User: The target is a YdhG-like domain-containing protein: MTPTALPPITDPIGDYIAAQSVDMQPRLYEVYQAIASVLPDATEKMSYGIPTFWQGRNLIHFAAFTRHIGIYPGSKAIEAFNDRLTEYKTSKGTIQIPNDKPLPLGLIKELAQWSKEHNAR

The starting binder is a nanobody, with both chains numbered sequentially: EVQLVESGGGLVQPGGSLTLSCAASGSISGYDALAWYRQAPGKKRELVAGILFGPDLYYADSVKGRFTISRDNAKNSVYLQMNSLRAEDTAVYYCAVFRDDPDDKEHWGQGTLVTVSS

Modelled complex:
């Protein structure tokens, strides 16, 4: 049985990251690794054209855009973390991480873990 | 159960423009994603444009800068403005809405044909 940290990365998410601009690929891989590290039992797939971690329900998605990375942990998670998201643009289900700001990998891990604890099956 | 009806398709010359409309039978404000897909003959259905999880707009690389998705919640409608049309844009275009909830089904329209030909 292979370790969950590596080779479980699915071809679809790996292919997604490889299709993005070369400059963005390291950041996207860091986001992927952070989420995967706290969701070892989730299925990694594509939903709606973007990387998705699923465990009975969609837990969290992420995607690259021209000027930011979108993190989509669900509206309940964003509501619960509201006081810790004040420096980011957010909406009901979206957190926008500007490409020119450091990645908040710890916060992303906490959001993913929160979604697992509240939404996973 | 929401029903979706697409309109605005037709025959257009290369370089032309069309606006597709998707009228929903009920409120669309509660859905997590609103999207346009297309399917050309003999090809798989592909995501063309989407309004994802709030303000994020997705566009396929092949349509970036030419297509614009928008919504009007008061009219329960989703739109796709298509400019600078090319022959490879010929397809049946489908509107879809979904919630990010495995207990909800995806809702699809019947499609509207766009033909780009001289």

Model: All structures and binding effects here are computed predictions, not experimental measurements.

User: Binder G54, in CDR2, grazes target S91. How would binding shift with G54->E?

Model: It would probably not shift. The glutamate's hydrogen bond to target S91 involves backbone and brings no evident benefit. The starting design remains the baseline.

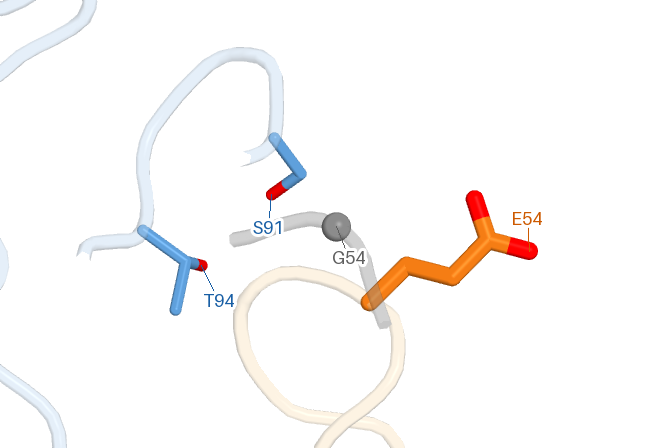
G54->E is shown with target S91 and T94, with the old residue gray, the new side chain orange and target residues blue. The close-ups each come from a single predicted structure, whose polar contacts are dashed; the text follows the consensus of the predictions, so the two can differ.

User: Binder R99, in CDR3, lightly touches target Y48. True or false: R99->T would boost affinity.

Model: False; predicted affinity stays level. Threonine is just as peripheral, and although binder D100 gains a hydrogen bond to target S75, the mutation is not kept.

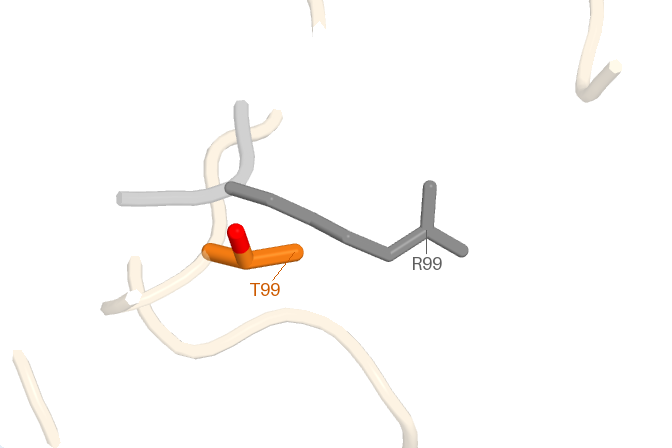
R99->T is shown with no target residue close enough to draw.

User: Binder L57, in CDR2, skims target F65. Can you tell me whether L57->K damages the interface?

Model: No, it likely benefits binding, and it joins the baseline. Lysine also only skims F65, so the contacts don't explain the gain.

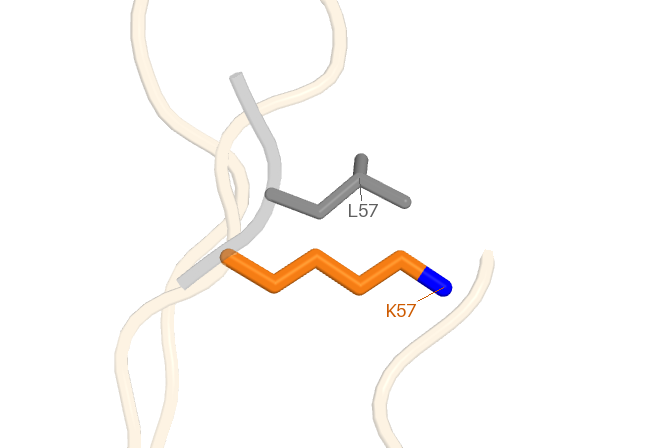
L57->K appears without target residues, none being near enough.

User: Binder F53, in CDR2, rests against target Y48, H61 and Y72, with a backbone hydrogen bond to T94. What would F53->L do to binding?

Model: It would likely weaken greatly, so F53 stays. No reliable bound arrangement emerges. Leucine may lack the broad, flat surface that suits these target rings.

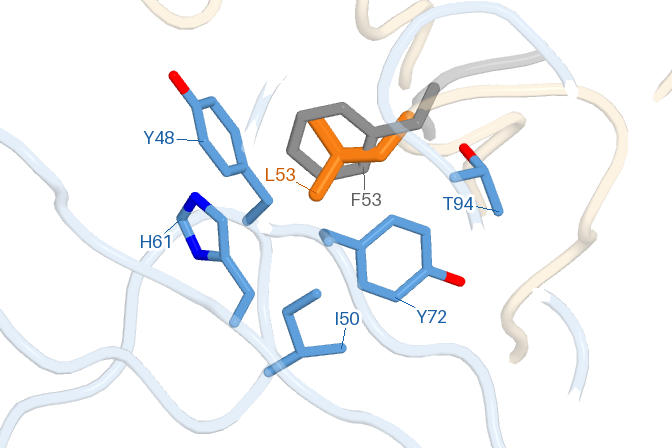
F53->L is shown among target Y48, I50, H61, Y72 and T94.

User: Binder D103, in CDR3, forms a salt bridge with target R57. True or false: D103->W would raise affinity.

Model: False; modelled affinity is about the same, and the baseline stands. Tryptophan hardly reaches R57, and binder P102 stops packing there, suggesting that neither contact is essential.

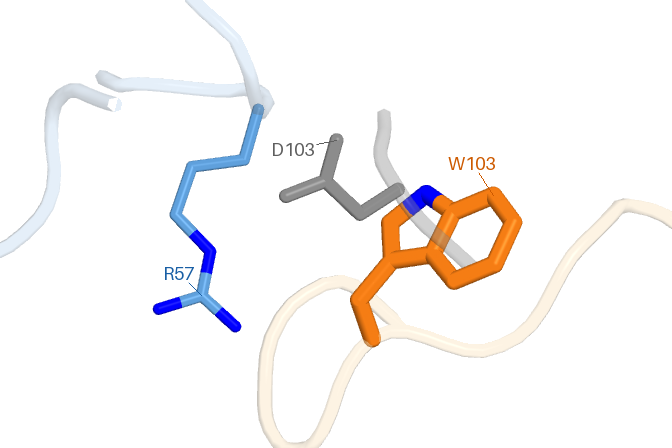
D103->W is shown by target R57, with the old binder laid onto the new pose.

User: Binder D100, in CDR3, hydrogen-bonds to target Y48, N58 and H61 and leans on that histidine. Does D100->T damage the interface?

Model: Yes, binding likely suffers, so it is dropped. The binder shifts, bringing T100 against target Y72 and binder L52 against target F65. Neutral threonine probably cannot sustain the carboxylate's hydrogen bonds.

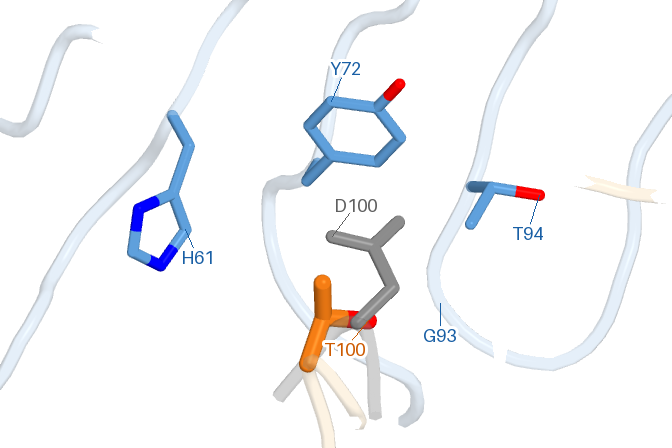
D100->T is shown with target H61, Y72, G93 and T94, the old binder overlaid on the new pose.

User: In CDR2, binder L52 contacts target Y48 and I50, binder F53 meets the target's aromatic cluster, and binder D56 hydrogen-bonds to target Y72. How would binding shift with L52->F, F53->Y and D56->E together?

Model: It would likely weaken, and none is kept. The binder cannot be placed with confidence. Larger side chains may crowd the site, but no single mutation can be blamed.

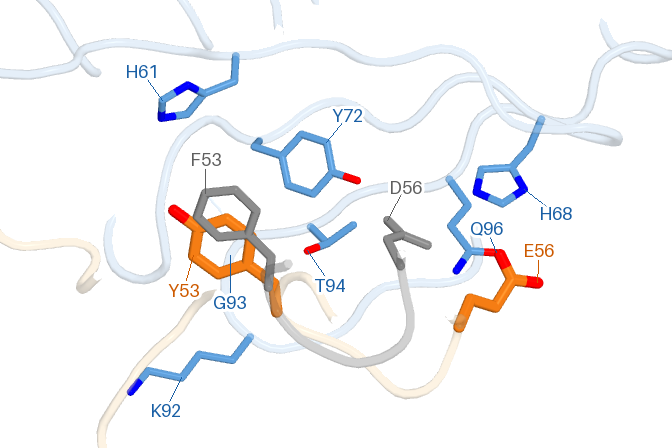
F53->Y and D56->E are shown with target H61, H68, Y72, K92, G93, T94 and Q96.

User: Binder Y58, in CDR2, lies against target G49. True or false: Y58->V would boost affinity.

Model: True, predicted affinity rises sharply, making this the baseline. Valine contacts target F65 instead, where a compact, nonpolar side chain plausibly fits better than bulky tyrosine.

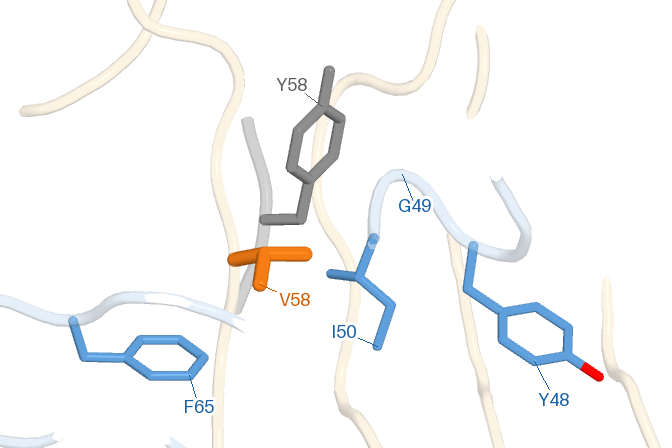
Y58->V is shown with target Y48, G49, I50 and F65.

User: Binder G54 now brushes target S91 and T94. Would G54->Y harm the interface?

Model: Yes, binding likely suffers badly, so glycine stays. Tyrosine only grazes S91, and binder D100 loses its packing against target Y48. Since glutamate was tolerated earlier, the ring's bulk may be the trouble.

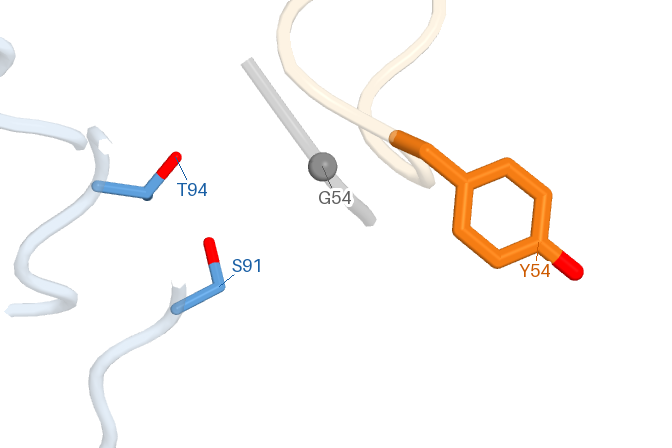
G54->Y is shown beside target S91 and T94.

User: Binder D101, in CDR3, has no consistent target contact. How would binding respond to D101->E?

Model: It would probably hold steady, leaving the baseline unchanged. Glutamate reaches target G74 and hydrogen-bonds to S75, while binder D100 and D104 add contacts around target R57 and N58. Binder D100 stops packing against target Y48, perhaps offsetting those gains.

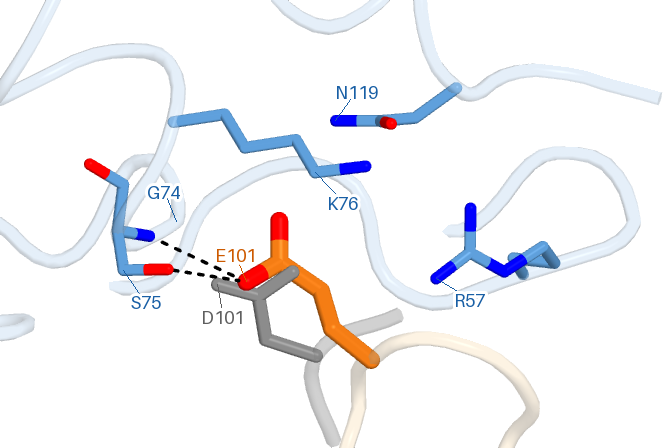
D101->E is shown with target R57, G74, S75, K76 and N119.

User: Binder A33, in CDR1, sits against target Y48. True or false: A33->V would improve affinity.

Model: True, computed affinity goes up, and valine is carried forward. It keeps the Y48 contact, probably filling the space better. Binder framework residue L47 also meets that ring, and binder D103 gains a salt bridge with target R57.

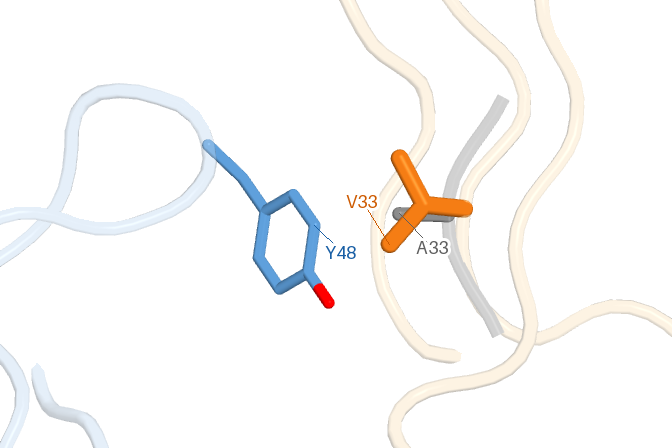
A33->V is shown beside target Y48.

User: Binder F53 now contacts target Y48, H61, Y72 and G93, with backbone hydrogen bonds to S91 and T94. Is F53->V damaging?

Model: Yes, binding likely suffers, and F53 remains. Valine sits against target K92 and T94, apparently too short to span the rings. Binder P55 loses its packing with target T94, and binder D56 loses packing with target Y72 and its bond to Q96.

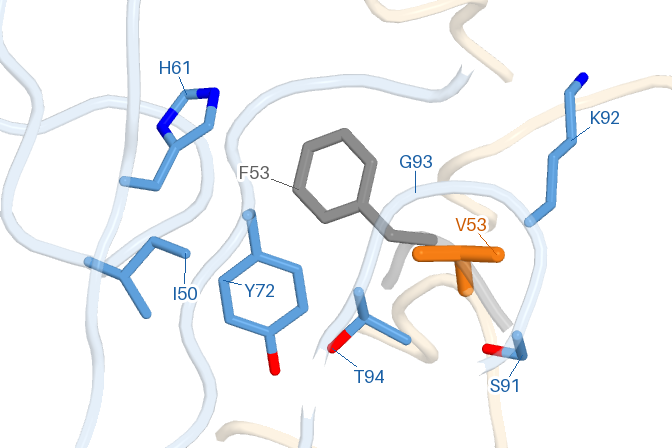
F53->V is shown with target I50, H61, Y72, S91, K92, G93 and T94.

User: Binder V33 rests on target Y48. How would binding shift with V33->I?

Model: Probably very little, so valine stays. Isoleucine still contacts Y48, but binder F53 no longer does, so the extra bulk may merely trade one contact for another.

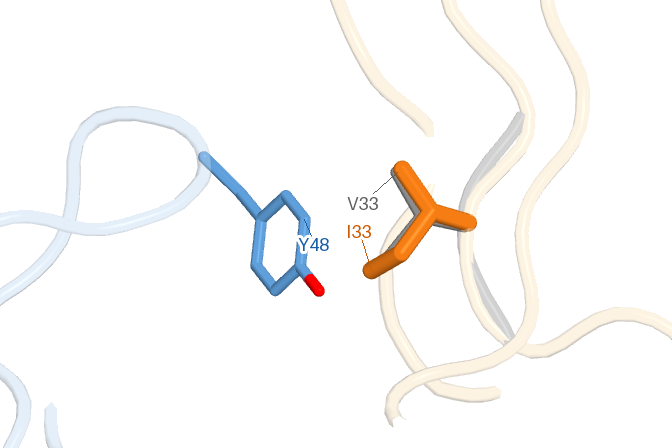
V33->I is shown next to target Y48.

User: Binder R99 grazes target Y48, binder D100 bonds to target Y48, N58 and H61, and binder P102 leans on target R57. True or false: combining R99->Y, D100->E and P102->I would boost affinity.

Model: True, expected affinity rises, and all three enter the baseline. In the binder, Y99 has no stable contact, E100 keeps the aspartate's partners, and I102 skims target R57 and R121. Binder D103 loses its salt bridges to those arginines, but binder D104 bridges to R57, and backbone hydrogen bonds link binder D101 to R57 and binder F53 to target G93. The loop may sit better, though this round isolates no mutation.

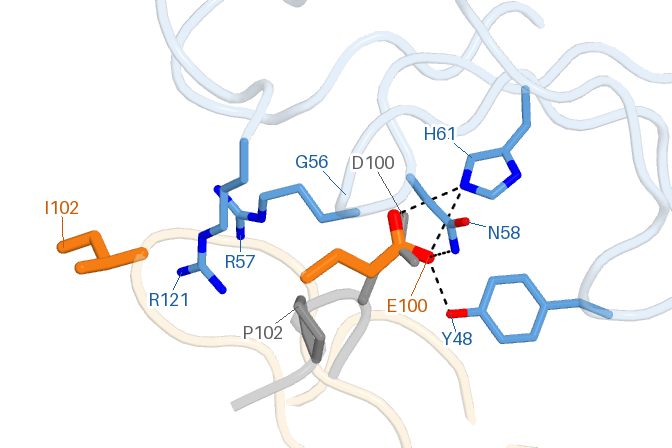
D100->E and P102->I are shown with target Y48, G56, R57, N58, H61 and R121.

User: Binder F53 still spans target Y48, H61, Y72 and G93. Would F53->H hurt the interface?

Model: Yes, binding likely weakens, so it is set aside. Histidine keeps packing with target Y72 and G93 but loses Y48, H61 and the G93 backbone bond. New contacts elsewhere apparently cannot compensate for a smaller, more polar ring.

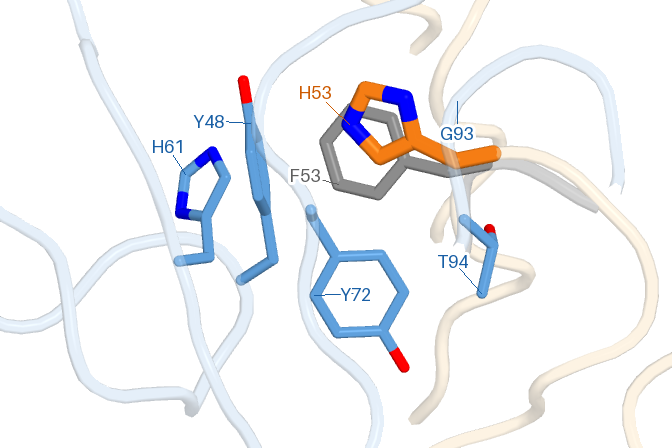
F53->H is shown with target Y48, H61, Y72, G93 and T94.

User: Binder E100 hydrogen-bonds to target Y48, N58 and H61. How would binding change with E100->K?

Model: It would likely weaken, so glutamate stays. Lysine lies along target N58 and G74 and bonds to the N58 backbone. Its positive amine cannot accept hydrogen bonds, which probably explains the lost network.

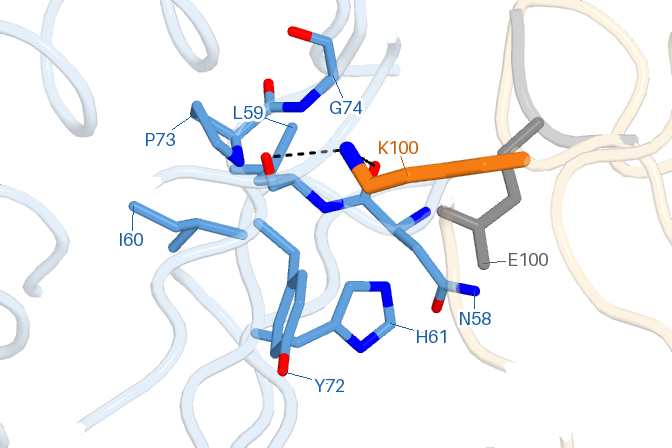
E100->K is shown with target N58, L59, I60, H61, Y72, P73 and G74.

User: Binder K57 skims target F65, binder E100 holds that network, and binder D101 has a backbone hydrogen bond with target R57. True or false: K57->R, E100->D and D101->T together would raise affinity.

Model: False; predicted affinity falls steeply, and the baseline stands. The new arginine still skims F65, but the pose shifts. Binder D100 has no steady partner, binder T101 takes over target Y48, N58 and H61, and binder F53 leaves Y48 and H61. Aspartate served at position 100 earlier, so the combination may be responsible.

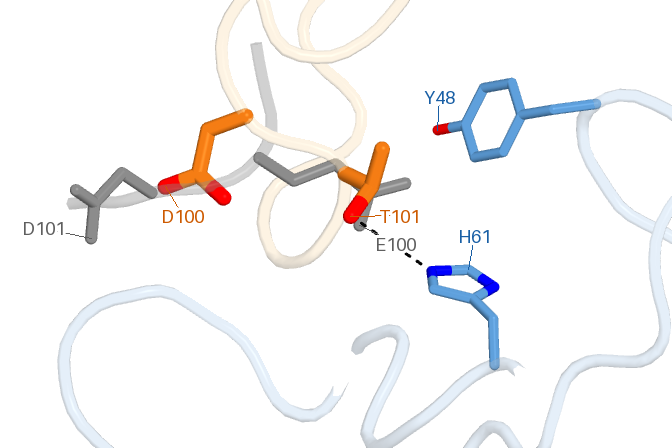
D101->T and E100->D are shown with target Y48 and H61, the old binder overlaid on the new pose.

User: Binder V33, F53 and CDR3 residue F98 all contact target Y48, with F53 also reaching target H61, Y72 and G93. Do V33->R, F53->Y and F98->I together damage the interface?

Model: Yes, binding likely suffers severely, and none is kept. Binder R33 and I98 still touch Y48, but binder Y53 settles against target Y72, K92 and G93, and binder E100 loses Y48. Disrupted packing around that tyrosine is a plausible cause, though the mutations' effects cannot be separated.

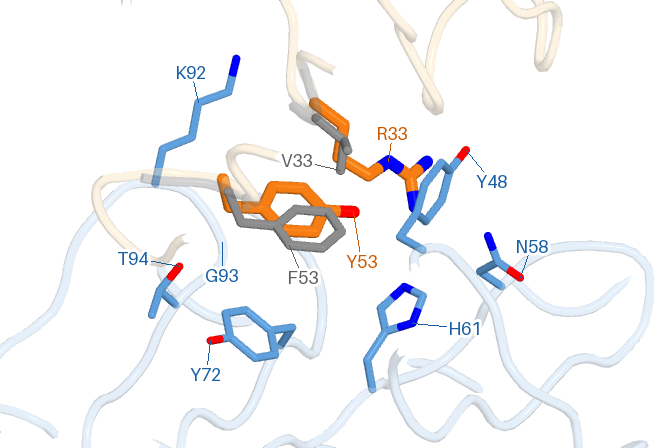
F53->Y and V33->R are shown with target Y48, N58, H61, Y72, K92, G93 and T94.

User: Which design ranks best overall?

Model: The one carrying A33->V, L57->K, Y58->V, R99->Y, D100->E and P102->I, predicted to bind far better than the start: EVQLVESGGGLVQPGGSLTLSCAASGSISGYDVLAWYRQAPGKKRELVAGILFGPDKVYADSVKGRFTISRDNAKNSVYLQMNSLRAEDTAVYYCAVFYEDIDDKEHWGQGTLVTVSS

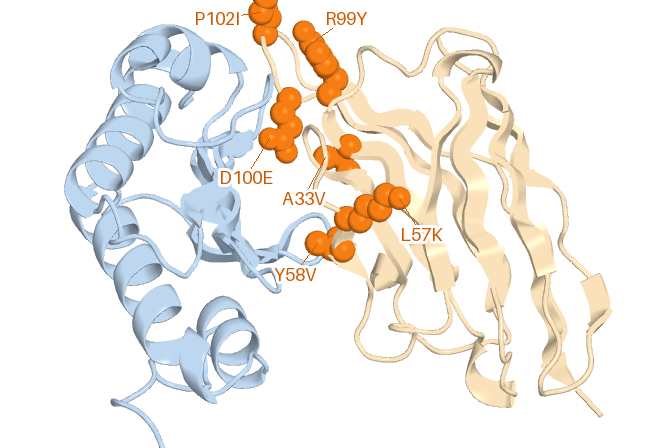
The final complex shows the target pale blue, the binder pale orange and side chains differing from the start as orange spheres.

User: What does this target want from a binder?

Model: The predictions favor nonpolar side chains around target Y48, supplied by binder V33, L47, F53 and F98. Phenylalanine at binder position 53 also spans target H61 and Y72, and outranks leucine, valine and histidine. Compact valine at binder position 58 suits target F65, and lysine beats leucine at 57 for unclear reasons.

They also favor an acidic residue at binder position 100, bonding to target Y48, N58 and H61. Binder D56 bonds to target H68, Y72 and Q96, and binder D104 pairs with target R57, though neither is varied alone. In the binder, avoid tyrosine at 54, threonine or lysine at 100, and combinations that pull F53 or E100 away from target Y48.